Engineer: The target is endoribonuclease YbeY from Mycoplasmatota.

Target sequence: MKAKINFLNQSRIKFKYLKLFRKIFKLLVEKEQITGEISLDLMLITQRKAQKLAIKFKNINYIPDVLSFPSNLIIAKKNFRLHFLGEIFMTPAKIIKQANEYGHSEEREFSYLFVHSIYHLLGFDHQDEKTNKLMDEKVENILINLGINR

Starting minibinder: DNVDYLRARSKIRRTLEIIKFYAKHGDLTGEQTRAFVQKVKDIIAGTKNGSDPDYDQAIEQLIEIIEEINEVADENE

Predicted starting complex, target first:
Amino acid sequence: MKAKINFLNQSRIKFKYLKLFRKIFKLLVEKEQITGEISLDLMLITQRKAQKLAIKFKNINYIPDVLSFPSNLIIAKKNFRLHFLGEIFMTPAKIIKQANEYGHSEEREFSYLFVHSIYHLLGFDHQDEKTNKLMDEKVENILINLGINR
Amino acid sequence: DNVDYLRARSKIRRTLEIIKFYAKHGDLTGEQTRAFVQKVKDIIAGTKNGSDPDYDQAIEQLIEIIEEINEVADENE
Repeated sequence: MKAKINFLNQSRIKFKYLKLFRKIFKLLVEKEQITGEISLDLMLITQRKAQKLAIKFKNINYIPDVLSFPSNLIIAKKNFRLHFLGEIFMTPAKIIKQANEYGHSEEREFSYLFVHSIYHLLGFDHQDEKTNKLMDEKVENILINLGINR
Repeated sequence: DNVDYLRARSKIRRTLEIIKFYAKHGDLTGEQTRAFVQKVKDIIAGTKNGSDPDYDQAIEQLIEIIEEINEVADENE
């Protein structure tokens, strides 16, 4: 099993958590019993670029902390399976500010948003109270296993 | 500053990975592989004209190419 993050940082902010994110993705893939090769694109962007994405794809003028775009392209043949999950755009400046405002560690805030985004790419619905609670539980289970509670 | 560039870049890389993956497993001939790679190169070249490249068009073209690659790979199997 291979779990790969294709990482690009265009945020002008040094990113300290890429090794942790790779551990997160690997654990999540194991917990969800995903087989074969699986990958996602992780792009860190400026607040200005994030705002432009929100305008274009949501028609709402705001600065998101994260936007994700599912593709869920699965290529399955006799001896191999390849799964492209999609793209995650994170806005580190926004996420750092949110962590400060809510009294959360940066590590916790980034990790929560990342795990939440992966489950969104996997097609987990969180539009009602019951499915939203289930997704929160899945996210917390991953984080607890990695000691990210604070 | 063009956020469509970032999405186009992702689609380009994904398309090339799919071509490579199918070629490695014998689902595309060498000639088919070269033809699809050339189509991706042509799209890249087309996005470099002028000061306002059409990345939306490039993304749509790449989506169509991926569909074509999958059809050809399925037929060769």

Analyst: All structures and outcomes here are computed predictions, untested by experiment.

Engineer: What does Leu6→Val do in the binder's first helix?

Analyst: Computed binding goes down. Leu6 rests against the target's Phe89, and with valine the binder has no reliable placement. Valine is shorter and less comfortable in a helix, so it may fail to reach that ring. The starting design remains the baseline.

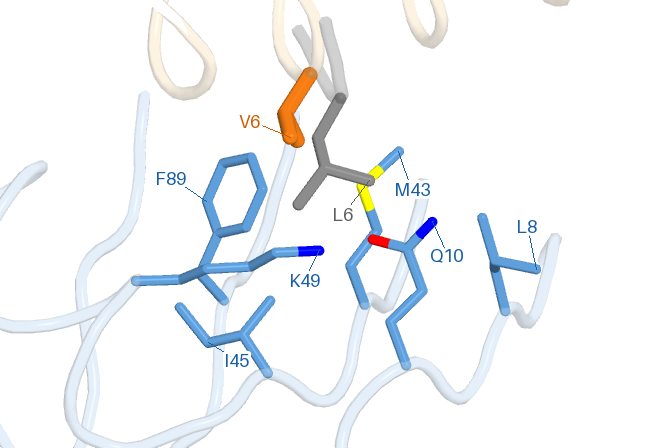
Leu6→Val near target Met43, Ile45 and Phe89, with the old side chain gray, the new one orange and target residues blue. These views use one predicted model apiece and draw its polar contacts as dashes; the text goes by what most predictions agree on, which may be fewer bonds.

Engineer: How about Asp1→Val/Val3→Asp/Arg7→Asn/Ser10→Phe, at the same end?

Analyst: This mutant is predicted to bind worse, and its position is uncertain. In the baseline, Val3 meets target Lys49, Lys52 and Leu53. Arg7 lies against target Phe57, Phe69 and Phe89 while pairing with Glu87, and Ser10 hydrogen-bonds to target Asp41 and Glu87. The edits could disrupt both packing and polar bonds, but none can be blamed alone.

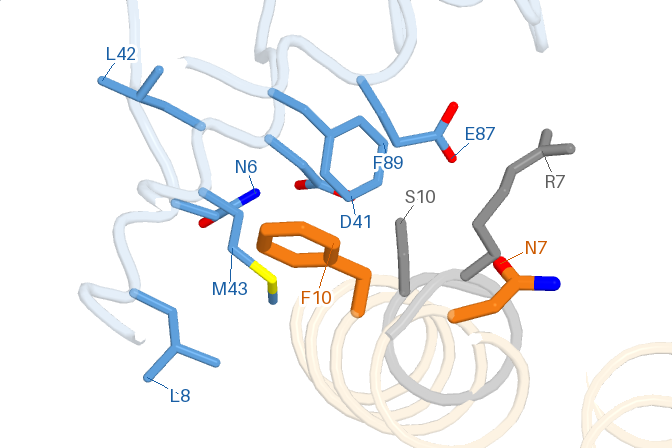
Ser10→Phe and Arg7→Asn near target Asp41, Glu87 and Phe89.

Engineer: And Asp4→Ile, early in the first helix?

Analyst: It ranks about level, so the baseline stays. The salt bridge to target Lys56 gives way to packing against Lys56 and Phe57, while binder Arg14 picks up target Leu73 and Glu87. Nonpolar contact seems a fair trade for the charge pair.

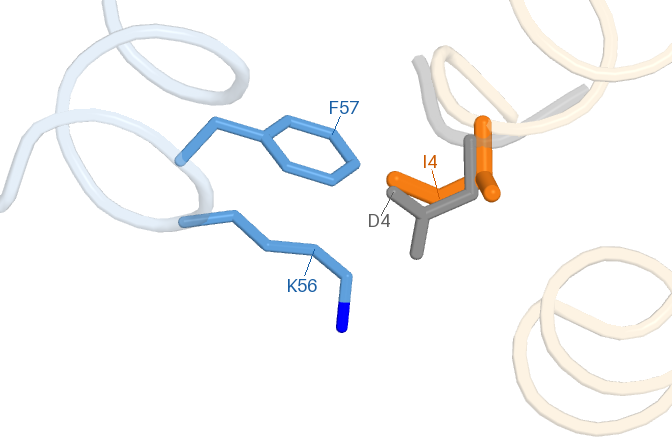
Asp4→Ile beside target Lys56 and Phe57.

Engineer: What happens with Arg9→Ala/Arg13→Lys/His25→Tyr/Asp27→Lys, along that helix and the following loop?

Analyst: The set is computed to be unfavorable, with no dependable bound arrangement. Beforehand, Arg9 touches target Leu8, Arg13 meets target Asn6 and Asp41, and His25 leans on target Phe80. Lysine at 27 might also be repelled by target Lys77, though the individual effects cannot be separated.

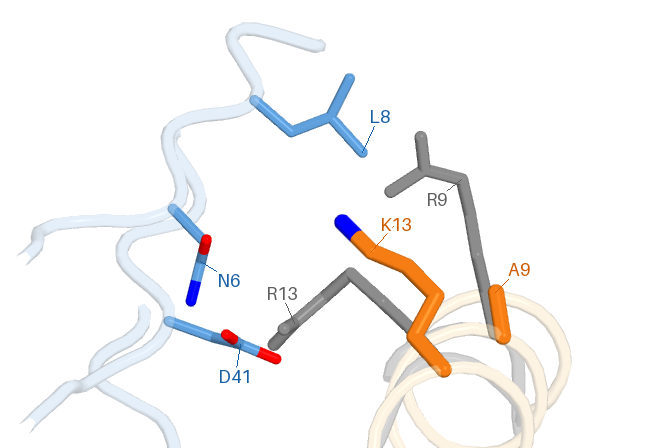
Arg13→Lys and Arg9→Ala near target Asn6, Leu8 and Asp41.

Engineer: Where does Leu6→Ile/Arg13→Met/Tyr22→Ile/Glu77→Met land?

Analyst: Computed binding is essentially unchanged, and the edits are dropped. Ile6 keeps target Phe89 and adds Met43 and Lys49, while Ile22 keeps target Ile75 but loses Lys77. The methionines give up salt bridges to target Asp41 and Lys77. Elsewhere, binder Ile66 reaches target Leu73 and binder Asn70 bonds to Lys77, so gains may offset losses.

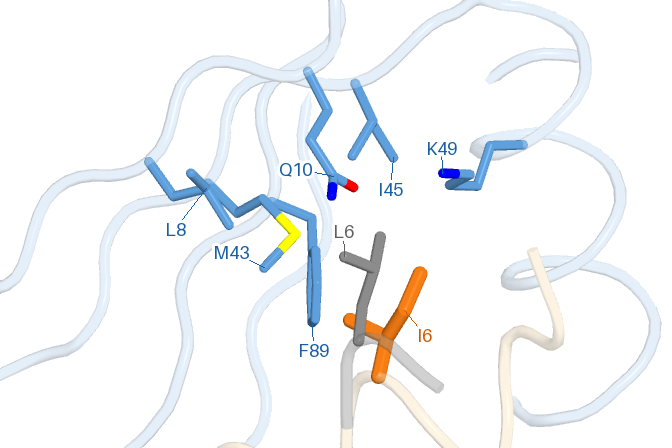
Leu6→Ile among target Met43, Lys49 and Phe89.

Engineer: What about Tyr22→Arg, late in the first helix?

Analyst: It ranks about the same and is not kept. Arginine still lies against target Ile75 but brings a positive charge close to Lys77. That target lysine switches partners from binder Asp74 to Asp27, which may soften the repulsion.

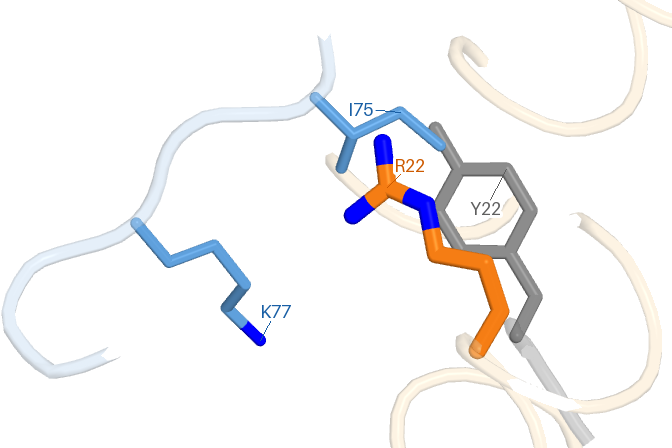
Tyr22→Arg beside target Ile75 and Lys77.

Engineer: Back at position 4, how does Asp4→Pro fare?

Analyst: It ranks lower, and no convincing complex emerges. The charge that pairs with target Lys56 is gone, but isoleucine removes it without harm. The likelier cause is proline itself, whose rigid ring and missing backbone hydrogen can distort a helix.

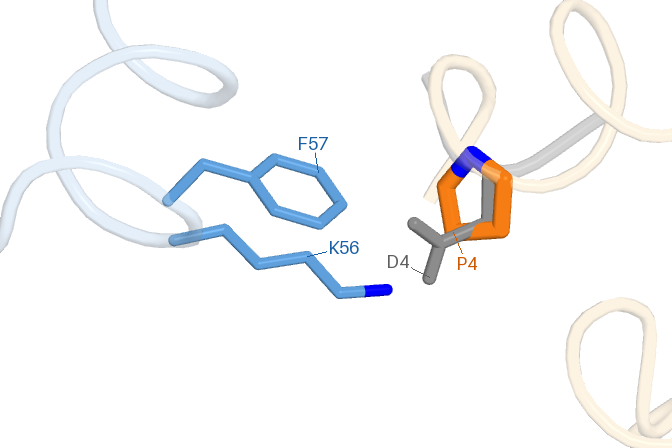
Asp4→Pro beside target Lys56 and Phe57.

Engineer: What does Lys11→Tyr do, midway along the first helix?

Analyst: Computed binding goes up sharply, making this the new baseline. Neither residue has a lasting contact with the target. Elsewhere, binder Tyr5 gains a hydrogen bond to target Gln10, and binder Arg14 a salt bridge to target Glu87. Tyrosine may help settle the helix, but the contacts do not explain so large a gain.

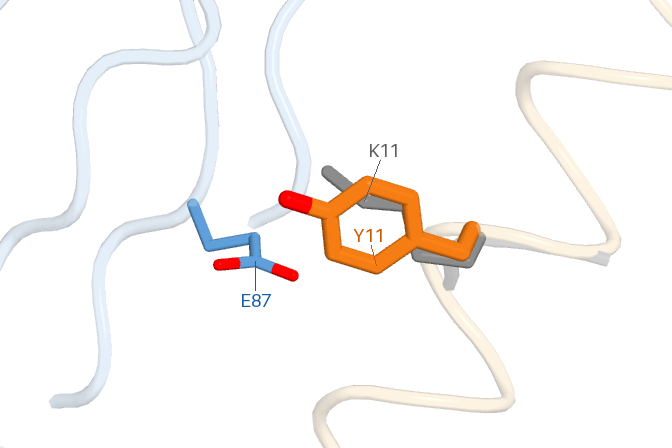
Lys11→Tyr shown with target Glu87.

Engineer: With Tyr11 in place, what about Phe21→Tyr?

Analyst: The ranking hardly moves, so phenylalanine stays. Either ring sits against target Glu37, Phe80 and Leu82, and the added hydroxyl bonds to Glu37. However, binder Tyr5 and Ser10 lose their hydrogen bonds to target Gln10 and Glu87, possibly cancelling the benefit.

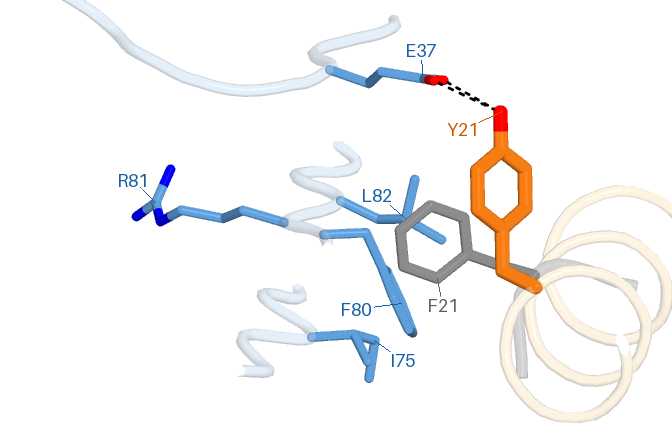
Phe21→Tyr among target Glu37, Phe80 and Leu82.

Engineer: And Asp27→Leu, in the loop after the first helix?

Analyst: This mutant is predicted to bind better and becomes the baseline. Aspartate only grazes target Lys77 and Phe80, and leucine only brushes Lys77. Binder Lys24 also comes near target Lys2, hardly a helpful pairing, so the contacts leave the improvement unexplained.

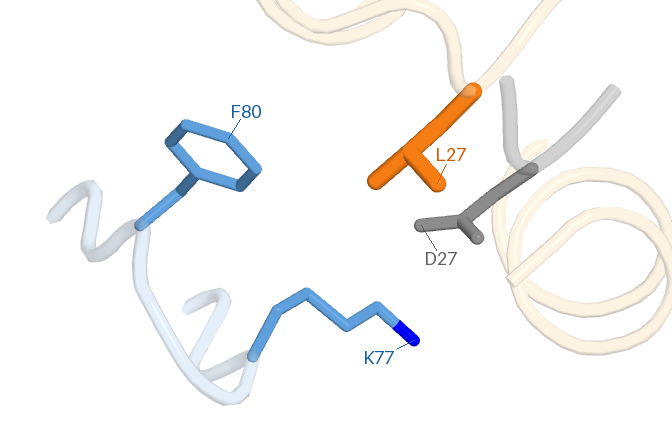
Asp27→Leu near target Lys77 and Phe80.

Engineer: How does Asp4→Glu/Ser10→Asn/Phe21→Trp/Lys24→Asn compare?

Analyst: It ranks lower. Glu4 preserves the bridge to target Lys56, and Trp21 hydrogen-bonds to target Glu37. But Asn10 lacks serine's bond to target Asp41, and Asn24 gives up a salt bridge to Glu37. Binder Glu77 also loses its bridge to target Lys77. These polar losses may outweigh the gains, though no single edit is isolated.

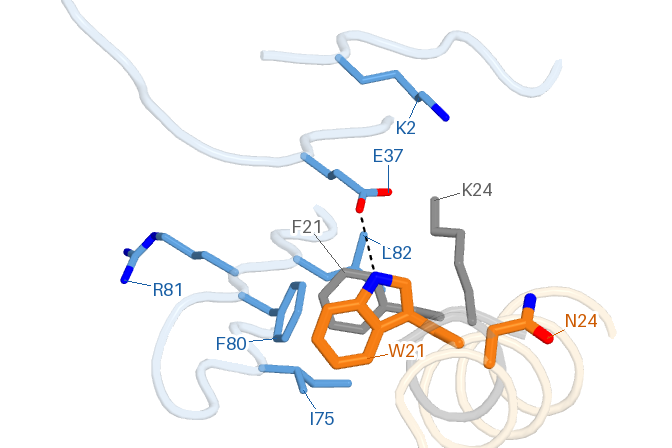
Phe21→Trp and Lys24→Asn near target Lys2, Glu37, Phe80 and Leu82.

Engineer: What comes of Tyr5→Ser/Arg13→Asp, both in the first helix?

Analyst: Computed binding goes down steeply. Tyr5 and Arg13 hydrogen-bond to target Gln10 and Asn6 respectively, and neither replacement holds a contact. Other mutants lose the Gln10 bond or carry methionine at 13 with little net change. That makes the new negative charge near target Asp41 a suspect, although Ser5 could contribute.

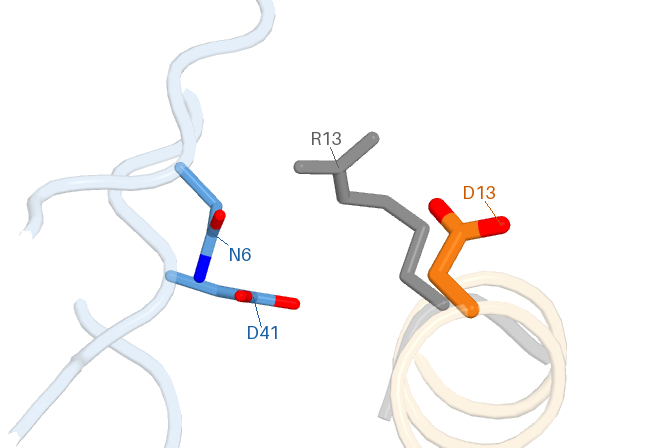
Arg13→Asp near target Asn6 and Asp41.

Engineer: What if the edits are Asp4→Ile/Phe21→Ala?

Analyst: The pair is computed to be favorable, and both enter the baseline. Ile4 again trades the salt bridge for packing against target Lys56 and Phe57. Ala21 retains only target Phe80, while binder Tyr22 gains that ring, binder Ile66 reaches target Leu73, and binder Arg14 pairs with target Asp41. Removing bulk may let neighbors settle closer. Still, Ile4 alone is neutral on a different baseline, so alanine cannot take sole credit.

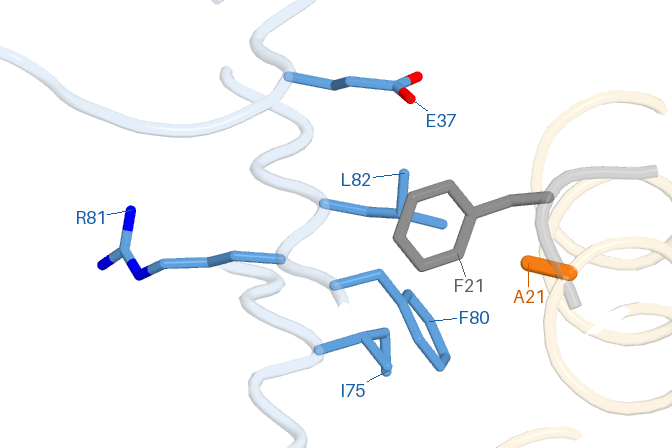
Phe21→Ala among target Glu37, Ile75, Phe80 and Leu82.

Engineer: In the third helix, what does Asp56→Val/Asp74→Trp do?

Analyst: That mutant is predicted to bind worse. The aspartates form salt bridges with target Lys56 and Lys77. Val56 finds target Phe57 instead, while Trp74 scarcely reaches Lys77. The new packing apparently fails to repay the lost charge pairing.

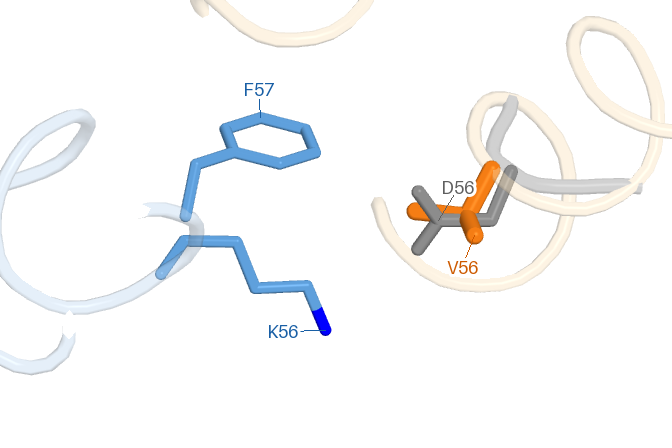
Asp56→Val beside target Lys56 and Phe57.

Engineer: And Ser10→Lys/Leu27→Arg?

Analyst: It ranks far lower, and the binder cannot be placed with confidence. In this baseline, Ser10 sits lightly against target Asp41, Met43 and Glu87, and Leu27 rests on target Lys77. Lysine might be too long for that spot despite the nearby acids, and arginine might repel Lys77. Either or both could be responsible.

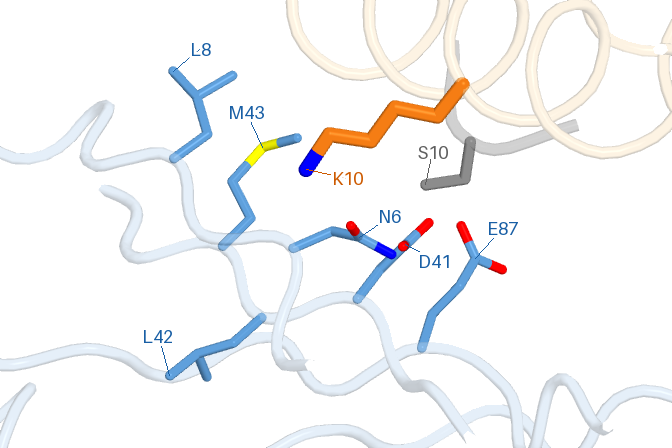
Ser10→Lys near target Asp41, Met43 and Glu87.

Engineer: What about Pro53→Asn/Ile65→Leu/Asn70→Gln/Glu77→Asp, in the third helix and tail?

Analyst: Computed binding goes up, and the set is kept. The longer Gln70 packs against target Ile75, which asparagine only skims, and Asp77 maintains the bridge to target Lys77. Positions 53 and 65 stay off the interface, so any effect there is probably through the fold. Binder Val3 and Leu6 also gain target Ile45 and Gln10, while Tyr5 loses its Gln10 bond. The credit belongs to the group.

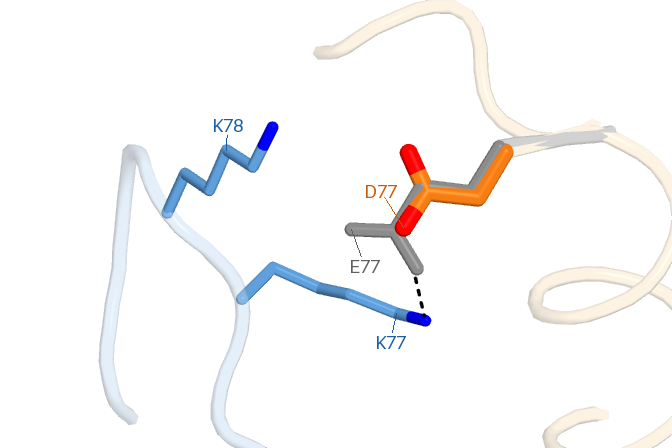
Glu77→Asp near target Lys77 and Lys78.

Engineer: Which design ranks highest overall?

Analyst: The one carrying Asp4→Ile/Lys11→Tyr/Phe21→Ala/Asp27→Leu/Pro53→Asn/Ile65→Leu/Asn70→Gln/Glu77→Asp. It is predicted to bind far better than the start, with a confidently modelled interface.

Its sequence: DNVIYLRARSYIRRTLEIIKAYAKHGLLTGEQTRAFVQKVKDIIAGTKNGSDNDYDQAIEQLIELIEEIQEVADEND

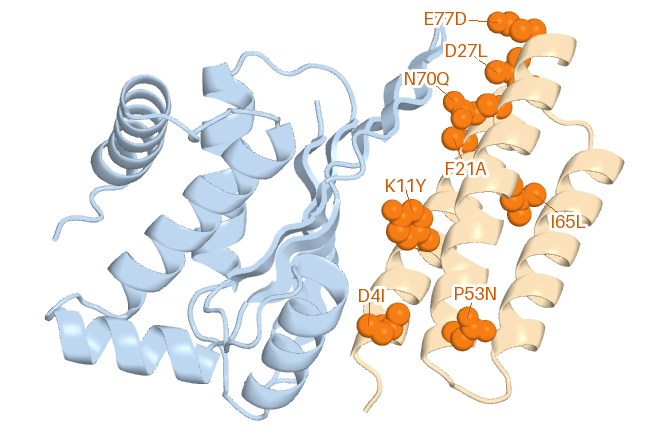
The final complex, with the target pale blue, the binder pale orange and side chains that differ from the start as orange spheres.

Engineer: So what does this target want from a binder?

Analyst: The predictions favor a long helix with nonpolar contacts at both ends and a polar middle. At one end, binder Val3, Ile4 and Leu6 cover the target surface around Leu53, Phe57 and Phe89, though position 4 also accepts aspartate. In the middle, binder Arg7, Arg13 and Arg14, with a small Ser10, face the target's acidic Asp41 and Glu87. Farther along, binder Ile18, Ala21, Tyr22 and His25 meet the patch formed by target Ile75, Phe80 and Phe84, and position 21 needs no large ring.

Around that core, they favor acidic residues at binder positions 56 and 74, opposite target Lys56 and Lys77. They also favor tyrosine at 11 and leucine at 27, despite little direct contact. Avoid proline at 4 and valine at 6. On the less certain evidence of combined edits, also avoid larger residues at 10, a negative charge at 13, a positive charge at 27, and nonpolar replacements for both Asp56 and Asp74.